The target is a GNAT family N-acetyltransferase from Clostridium.

Target sequence: MLLVNYFKSFFDNNYFCGYVGVLDNKIVAISVGMKKPWINGIEYYIDEFCVDYDMQGKGIGSSFIKGIEEDISKQGMNGMILNTEKDFPSYNFYIKNGFKGIDNLVVLGK

Starting nanobody, with both chains numbered sequentially: DVQLQESGGGLVQAGGSLRLSCAASGSGISIAMMGWWRQAPGKEREFVARIILDSNIRLADSVKGRFTISIDSAENTLALQMNRLKPEDTAVYYCFAISLGLYWGQGTQVTVSS

Folding the sequences together gives this model.
């Protein structure tokens, strides 16, 4: 699967970071996010994550996550972070792909 | 390179409707995401709506229940149906697309008079 970073060519800045996954000349995955400064470095914050063909036995979503992880590391980012709900089907996908809950934090909105 | 052409903007009275269209051309590959941002005079750009992989829809809270986003995959045309328009919807509406890059249209003016 070809990984394409679609934001770096347009913004000439360090905040936005995005990816598409290409299979057989078709976009089958997209991630939209940003570089998020944190006390221990810079993380890739995932705002949107969608996979068109993430079916059992195909592994497209996992391959896409691994590709993103490799590319953000090359750019000097040291983690991936997102918000999700534990009862969403995607929660199990993220846990399977190495995401872990951050038990001592909560999300507070105003 | 993807080229985006917006149409359907104009002047409408409050309570009225407009339908914006955005035609995408020039892509040798599928388009992953299309949507709309808007910018009113003196304000920062504001997200309006987007559709991912022709199915996953999100709308801004300020337009939810009034605006509908859809895509005609046969025509590669994005539509924004805007109902019950308010003066605060007055803005330039920009189409955007994500394929192998991020692409923007030139914008179309929507003016809602009271």
């Amino acid at each position: 699967m070809l990984l394409v970073n679609y934001f770096k060519s347009f913004f000439d800045n360090n905040y936005f970071c995005g990816y598409v996954g290409v299979l057989d000349n078709k976009i089958v995955a997209i991630s939209v996010g940003m570089k998020k400064p944190w006390i221990n470095g810079i993380e890739y914050y995932i705002d949107e994550f969608c996979v068109d063909y993430d079916m059992q036995g195909k592994g497209i979503g996992s391959s896409f996550i691994k590709g993103i992880e490799e590319d953000i590391s090359k750019q000097g980012m040291n983690g991936m972070i997102l918000n999700t709900e534990k009862d969403f089907p995607s929660y199990n996908f993220y846990i399977k792909n190495g995401f872990k809950g951050i038990d001592n934090l909560v999300v507070l909105g105003k | 390179d993807v080229q985006l052409q917006e149409s359907g903007g104009g002047l409408v009275q409050a309570g009225g409707s407009l339908r914006l269209s955005c035609a995408a051309s020039g892509s040798g590959i599928s388009i992953a995401m299309m949507g709309w941002w808007r910018q009113a005079p003196g304000k920062e750009r504001e997200f309006v709506a987007r559709i991912i992989l022709d199915s996953n829809i999100r709308l801004a809270d300020s337009v939810k229940g009034r605006f509908t986003i859809s895509i005609d995959s046969a025509e590669n045309t994005l539509a924004l149906q805007m109902n019950r328009l308010k003066p605060e919807d007055t803005a330039v509406y920009y189409c955007f697309a994500i394929s192998l890059g991020l692409y923007w249209g030139q914008g179309t003016q929507v003016t809602v008079s009271s």

All structures and effects described here come from computational predictions of the binding interface, not from measurements.

In the starting nanobody, our first baseline, CDR2 residue L53 packs against target C50, V51 and D52, while R58 forms a salt bridge with target E48. What follows from L to H at position 53 and R to H at position 58?

Prediction: The mutant is expected to be a far weaker binder, with no reliable placement on the target. Histidine is more polar than leucine, and shorter and less often charged than arginine, so both contacts may suffer. The baseline stays.

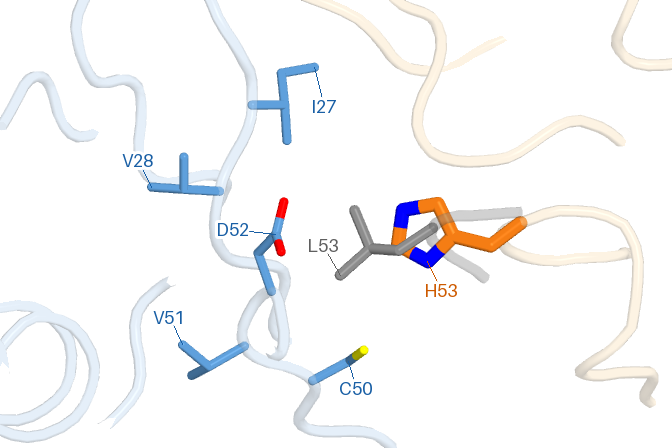
L to H at position 53 beside target C50, V51 and D52, with the old side chain gray, the new one orange and target residues blue. These views use one predicted model apiece and draw its polar contacts as dashes; the text counts only contacts that most of the models share.

Binder I29 in CDR1 rests on target V22, N25, K26 and I27, and I52 on target E48 and C50. In CDR3, S99 grazes target Y6, V20 and I27, and Y103 has no consistent contact. How does a mutant fare with I to V at positions 29 and 52, S to G at 99 and Y to A at 103?

Prediction: Computed binding goes down, and the baseline is kept. V29 has no lasting contact, V52 reaches only target C50, and binder L102 loses target F7. The shorter side chains probably leave gaps.

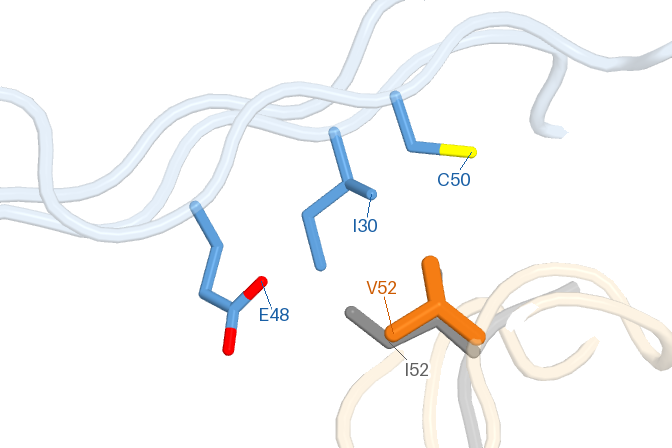
I to V at position 52, with target I30, E48 and C50.

Binder S30 hydrogen-bonds to the backbone of target I27, and L100 lies against target V4. What about S to D at position 30 with L to Y at position 100?

Prediction: Computed binding hardly moves, so neither mutation is adopted. D30 keeps the hydrogen bond and packs on target K26 and I27, while Y100 meets target V22 and I27. Binder I29 loses target V22, N25 and K26, perhaps cancelling any gain.

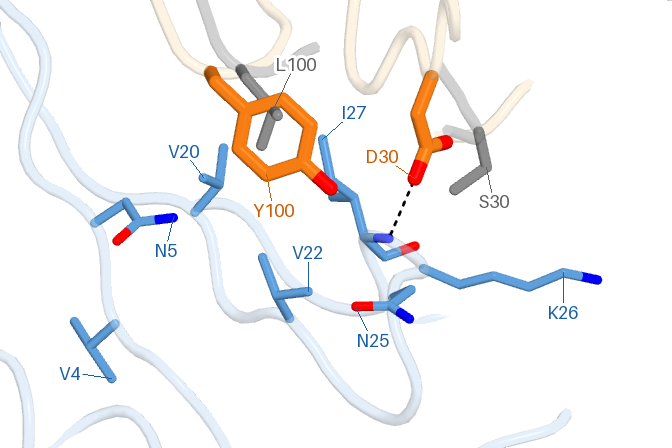
L to Y at position 100 and S to D at 30, with target V4, V22, K26 and I27.

Binder A32 sits against target I27 and I30, R50 forms a salt bridge with target E48, and L53 and N56 both touch target C50. What results from A to F at position 32, R to D at 50, L to I at 53 and N to V at 56?

Prediction: This mutant is predicted to bind much more weakly and is dropped. Its position on the target is uncertain. Phenylalanine may crowd the alanine's space, and aspartate may repel target E48.

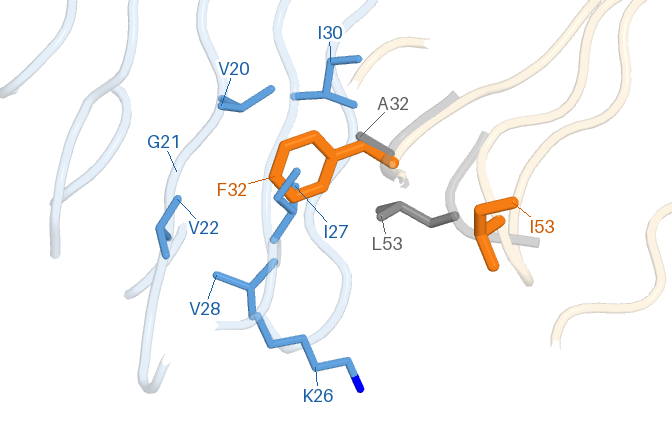
A to F at position 32 and L to I at 53, overlaid on the baseline pose near target I27, V28 and I30.

Binder R50 pairs with target E48, L53 covers target C50 to D52, and S99 and G101 brush target Y6. What happens with R to N at position 50, L to E at 53, S to K at 99 and G to R at 101?

Prediction: Computed binding falls steeply, no dependable complex emerges, and the baseline stands. Glutamate near target D52 could be repelled, though any of these mutations might contribute.

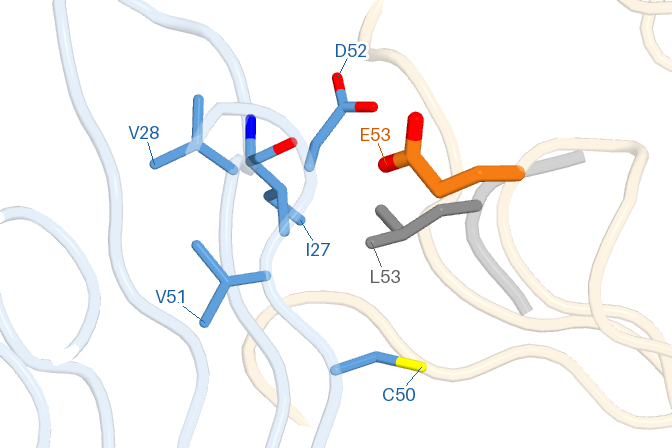
L to E at position 53, overlaid on the baseline pose beside target C50, V51 and D52.

Binder S30 bonds to the target's I27 backbone, and L102 packs against target F7 and F10. What is the effect of S to T at position 30 and L to K at position 102?

Prediction: The mutant is expected to bind about as well as the baseline, which remains. T30 preserves the hydrogen bond. K102 packs on target F10 and F16 and bonds to the F16 backbone, while binder W37 and F96 gain target Y15 and F16, respectively. Lysine's long hydrocarbon stem may partly substitute for leucine.

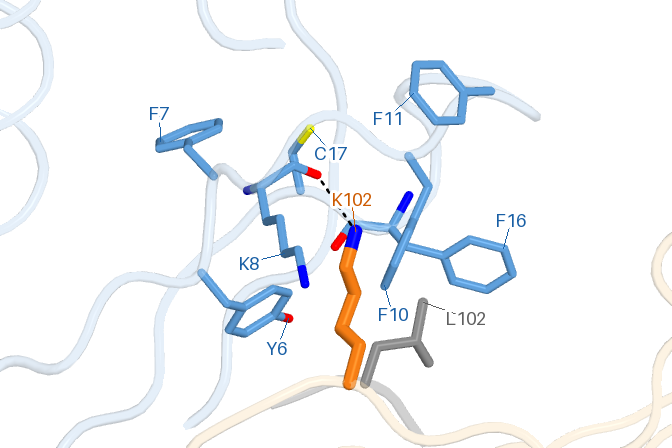
L to K at position 102, with target F7, F10 and F16.

Binder A32 touches target I27 and I30, I52 and N56 meet target C50, and R58 pairs with target E48. What comes of A to F at position 32, I to V at 52, N to P at 56 and R to V at 58?

Prediction: A much weaker binder is expected, with no trustworthy binding arrangement, so nothing carries forward. Valine at 58 cannot form the salt bridge, and proline may distort CDR2.

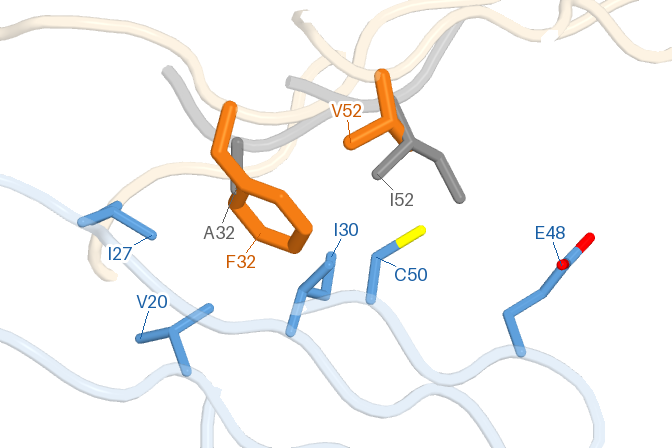
A to F at position 32 and I to V at 52, overlaid on the baseline pose with target I27, I30, E48 and C50.

Binder I29 lies on target V22 and N25 to I27, I52 and L53 share target C50, and R58 reaches target E48. How does the design respond to I to T at position 29, I to N at 52, L to Y at 53 and R to K at 58?

Prediction: Computed binding drops sharply, leaving the baseline in place. The mutant cannot be placed reliably. Lysine keeps the charge, but the other mutations add polar groups where hydrocarbon packed, a plausible cost.

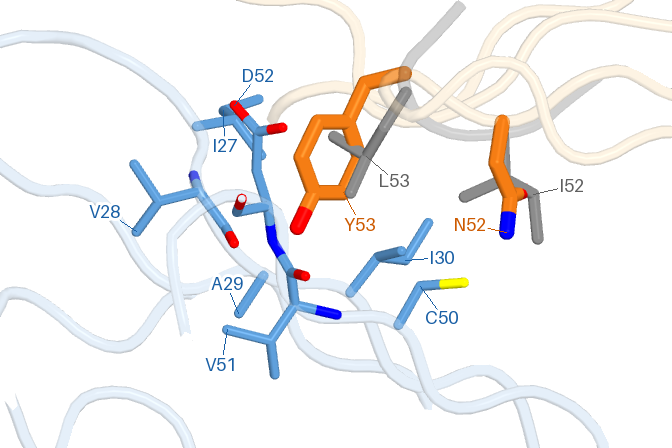
L to Y at position 53 and I to N at 52, overlaid on the baseline pose with target I30, C50, V51 and D52.

Binder A32 faces target I27 and I30, and L102 faces target F7 and F10. What if A to D at position 32 accompanies L to D at position 102?

Prediction: The mutant is predicted to bind far more weakly, without a convincing complex, and is set aside. Burying short, charged side chains against hydrophobic surfaces probably costs too much lost contact with water.

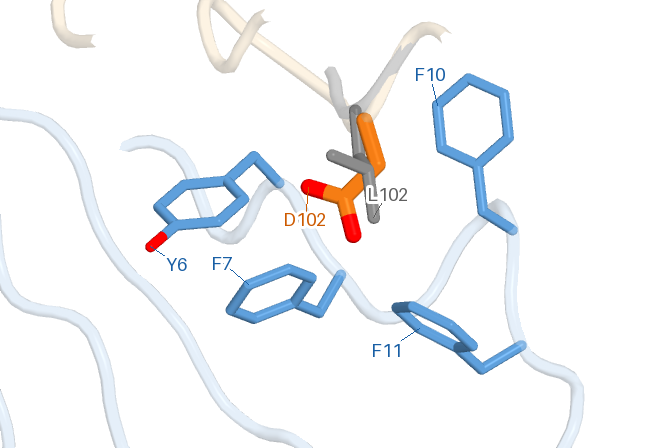
L to D at position 102, overlaid on the baseline pose near target F7 and F10.

Binder I52 packs against target E48 and C50, while S99 skims target Y6, V20 and I27. What do I to M at position 52 and S to Y at position 99 do?

Prediction: Computed binding goes down a long way, and the baseline holds. No reliable arrangement is found. There may be no room for a ring at 99, or methionine may fit less well than branched isoleucine.

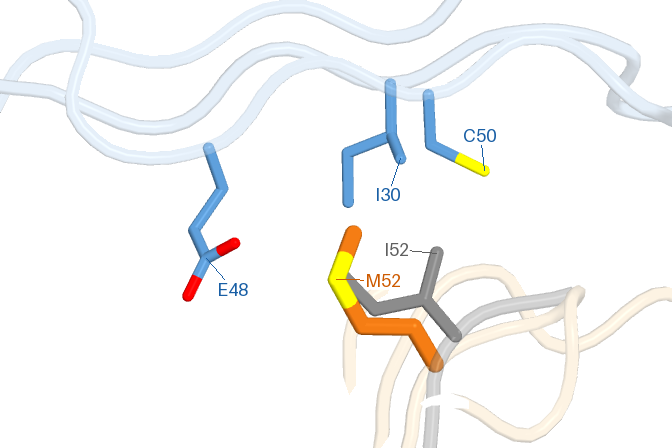
I to M at position 52, with target I30, E48 and C50.

Binder S30 bonds to target I27, L100 touches target V4, G101 grazes target Y6, and L102 packs on target F7 and F10. What follows from S to D at position 30, L to Y at 100, G to E at 101 and L to I at 102?

Prediction: This mutant is expected to be a stronger binder and becomes the baseline. D30 keeps its hydrogen bond. Y100 packs on target V22 and I27, and its backbone bonds to target N5. I102 contacts target F7, K8, S9 and F16, while E101 only brushes F7. Binder I98 gains target F7, although I29 loses target V22, N25 and K26. The mutations at 30 and 100 were neutral as a pair, so those at 101 and 102 probably help, perhaps by reseating CDR3.

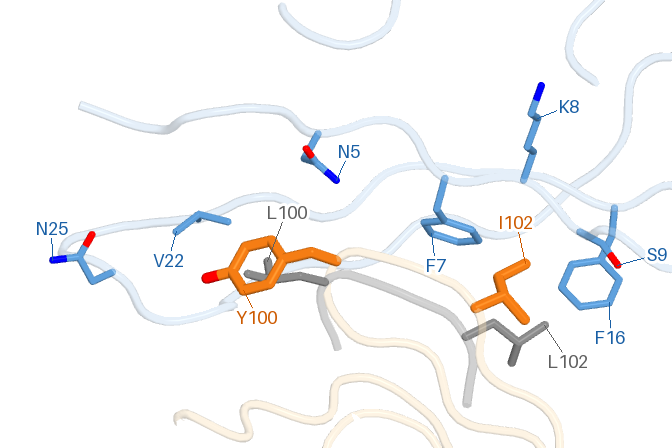
L to Y at position 100 and L to I at 102, with target N5, F7, S9, F16 and V22.

Binder R58 now forms salt bridges with target D47 and E48, and S99 lightly touches target V20 and I27. How do R to P at position 58 and S to Q at position 99 affect the design?

Prediction: Binding is predicted to be far weaker, with no credible placement, and both mutations are discarded. Proline offers the acidic pair no positive charge, and glutamine may crowd position 99.

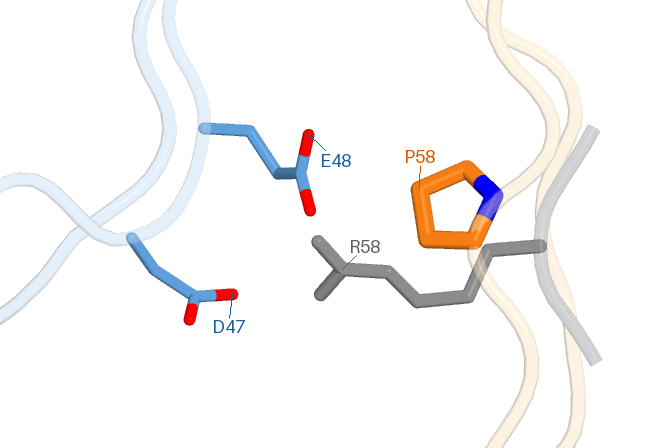
R to P at position 58, with target D47 and E48.

Binder A32, L53 and I98 all touch target I30, with L53 also near target D52 and R50 paired with target E48. What results from A to N at position 32, R to D at 50, L to D at 53 and I to V at 98?

Prediction: The baseline is retained, since computed binding plunges and the complex becomes uncertain. The aspartates would approach acidic target residues, and the hydrophobic packing around target I30 would probably thin.

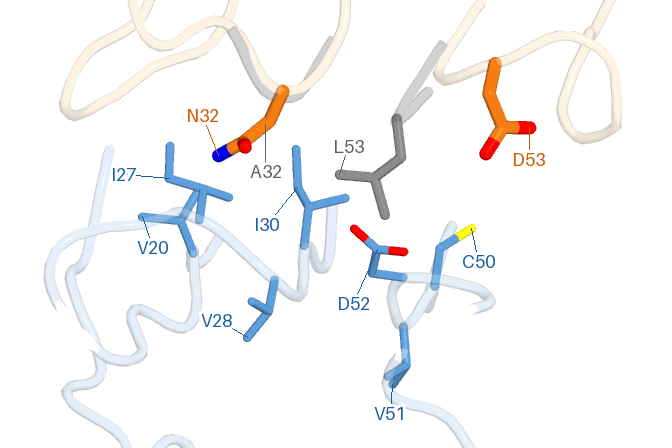
A to N at position 32 and L to D at 53, overlaid on the baseline pose with target I27, I30 and D52.

Binder A32 rests on target I27 and I30, and R58 pairs with target D47 and E48. What about A to D at position 32 and R to F at position 58?

Prediction: The mutant is expected to be a much weaker binder, lacks a dependable pose, and is not kept. It puts charge against hydrophobic residues and a hydrophobic ring against charged ones, and either mismatch could be responsible.

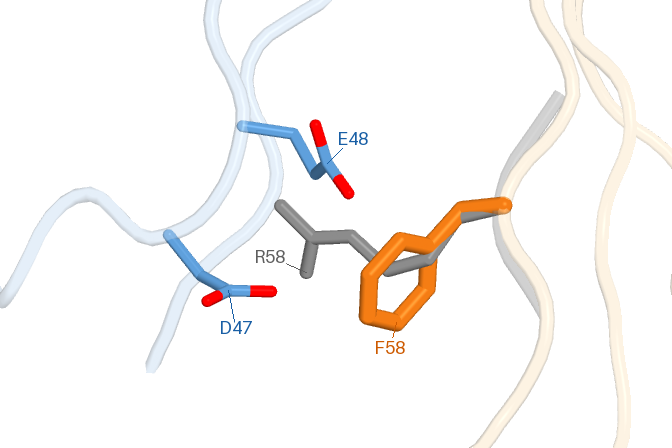
R to F at position 58, overlaid on the baseline pose beside target D47 and E48.

Binder L53 contacts target I30 and C50 to D52, I98 meets target F7 and I30, S99 grazes target V20 and I27, and Y100 engages target N5, V22 and I27. What happens with L to D at position 53, I to F at 98, S to D at 99 and Y to F at 100?

Prediction: Computed binding goes down heavily, so the baseline is unchanged. With no reliable complex, the cause is unclear, though aspartates near hydrophobic surfaces are likely liabilities.

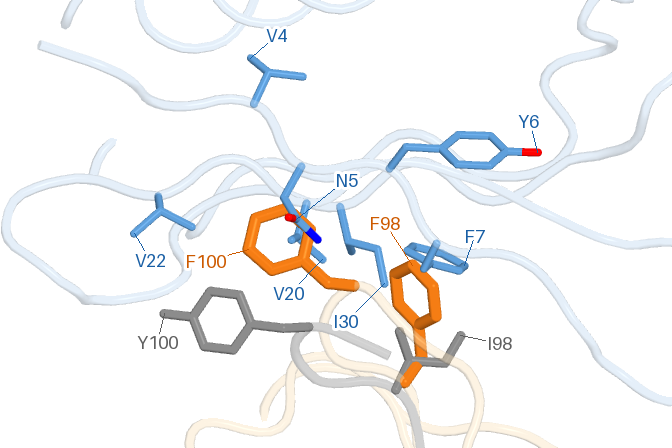
Y to F at position 100 and I to F at 98, overlaid on the baseline pose with target N5, F7, V22 and I30.

Binder R50 makes a salt bridge with target E48, and I102 packs on target F7, K8, S9 and F16. What is the effect of R to H at position 50 and I to V at position 102?

Prediction: The mutant is predicted to bind more tightly and takes over as the baseline. H50 packs against target E48 and hydrogen-bonds to it. V102 keeps target F7, S9 and F16, and binder M33 gains target V32. The smaller side chains may allow a closer fit, though their separate effects are unknown.

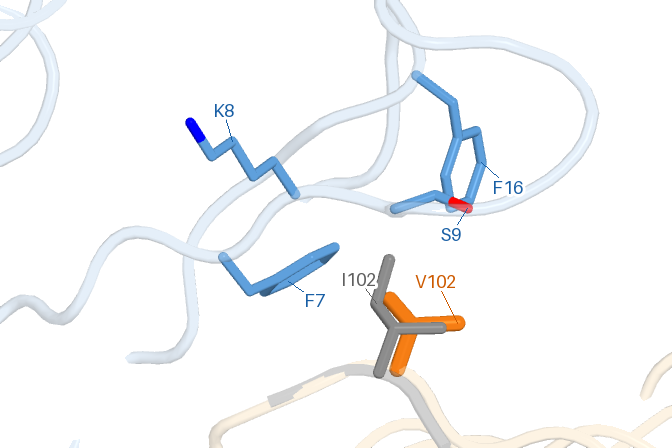
I to V at position 102, with target F7, K8, S9 and F16.

Binder D30 packs on target I27 and bonds to its backbone, and I52 meets target E48 and C50. How does a mutant fare with D to S at position 30 and I to L at position 52?

Prediction: A weaker binder is expected, and the baseline stays. S30 keeps the same contacts and L52 adds target I30. However, binder N56 loses target C50, I98 trades target F7 for Y6, and Y100 loses its bond to target N5. Small shifts across the interface may outweigh the added packing, which includes binder W104 on target F10.

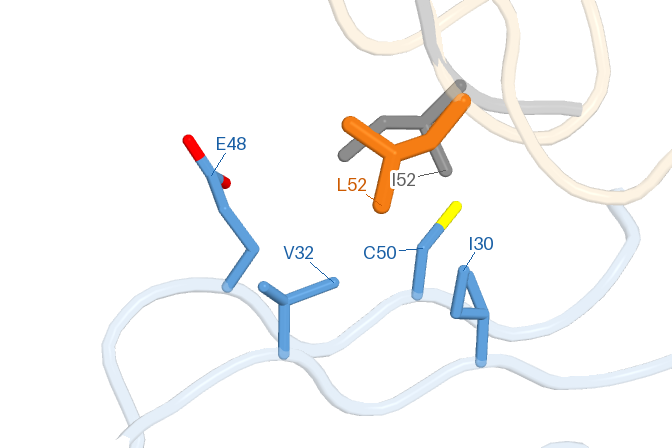
I to L at position 52, with target I30, V32, E48 and C50.

Binder L53 packs on target I30, C50, V51 and D52, while Y100 contacts target N5, V22 and I27. What comes of L to F at position 53 and Y to M at position 100?

Prediction: Computed binding goes up, and both mutations enter the baseline. F53 keeps leucine's contacts and extends to target I27, V28 and A29. M100 retains tyrosine's contacts, including the backbone bond to target N5, and adds target V20. Binder A32 loses target I27. The broad ring and flexible methionine probably cover these largely hydrophobic surfaces more fully.

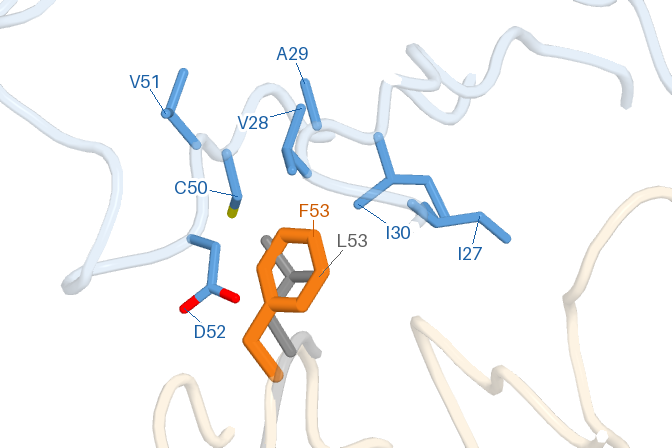
L to F at position 53, with target I27 to I30 and C50 to D52.

Binder D30 bonds to target I27, F53 spans target I27 to I30 and C50 to D52, N56 touches target C50, and V102 meets target F7, S9 and F16. What follows from D to V at position 30, F to H at 53, N to L at 56 and V to Y at 102?

Prediction: The mutant is predicted to bind much more weakly, has no secure placement, and is dropped. Valine has no side-chain group for hydrogen bonding, histidine is more polar than phenylalanine, and tyrosine may be too bulky. Their separate costs cannot be told apart.

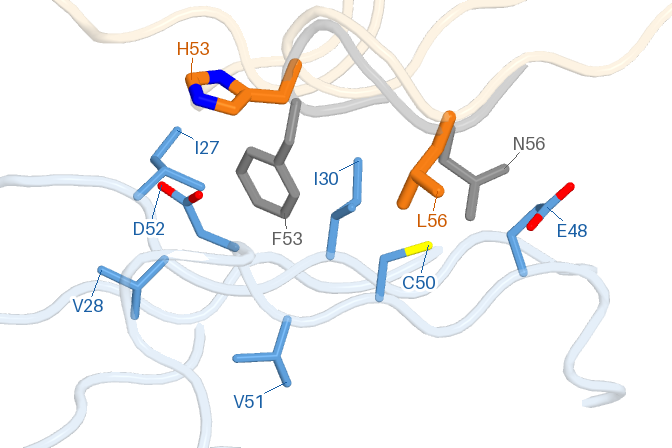
F to H at position 53 and N to L at 56, overlaid on the baseline pose with target I27, I30, C50 and D52.

The best design carries D30, H50, F53, M100, E101 and V102. Its interface is modelled with confidence, and it is predicted to bind far more tightly than the starting nanobody.

Its sequence is: DVQLQESGGGLVQAGGSLRLSCAASGSGIDIAMMGWWRQAPGKEREFVAHIIFDSNIRLADSVKGRFTISIDSAENTLALQMNRLKPEDTAVYYCFAISMEVYWGQGTQVTVSS

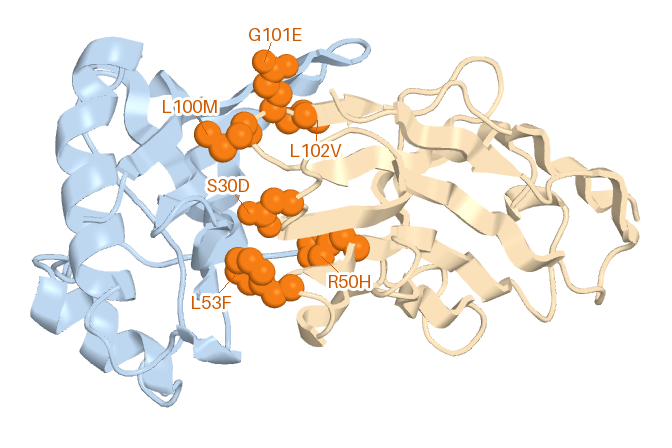
The whole final complex, with the target pale blue, the binder pale orange and side chains that differ from the start as orange spheres.

The predictions favor hydrophobic cover for this target's strands: phenylalanine at binder position 53 over target I27 to I30 and C50 to D52, methionine at 100 against target V20 and V22, and I98 with a compact valine at 102 against target F7 and F16. Binder framework residues R45 and W104 add packing on target F11.

They also favor well-placed polar partners. Binder R58 pairs with target D47 and E48, H50 hydrogen-bonds to target E48, and aspartate, serine or threonine at binder position 30 can bond to the backbone of target I27.

Every mutant that replaced binder A32, I52, N56, R58 or S99 had weaker predicted binding, so these are best retained, with the caution that none was changed alone. The predictions likewise argue against acidic side chains at binder positions 32, 50, 53 and 102, and against added bulk at 32 and 99.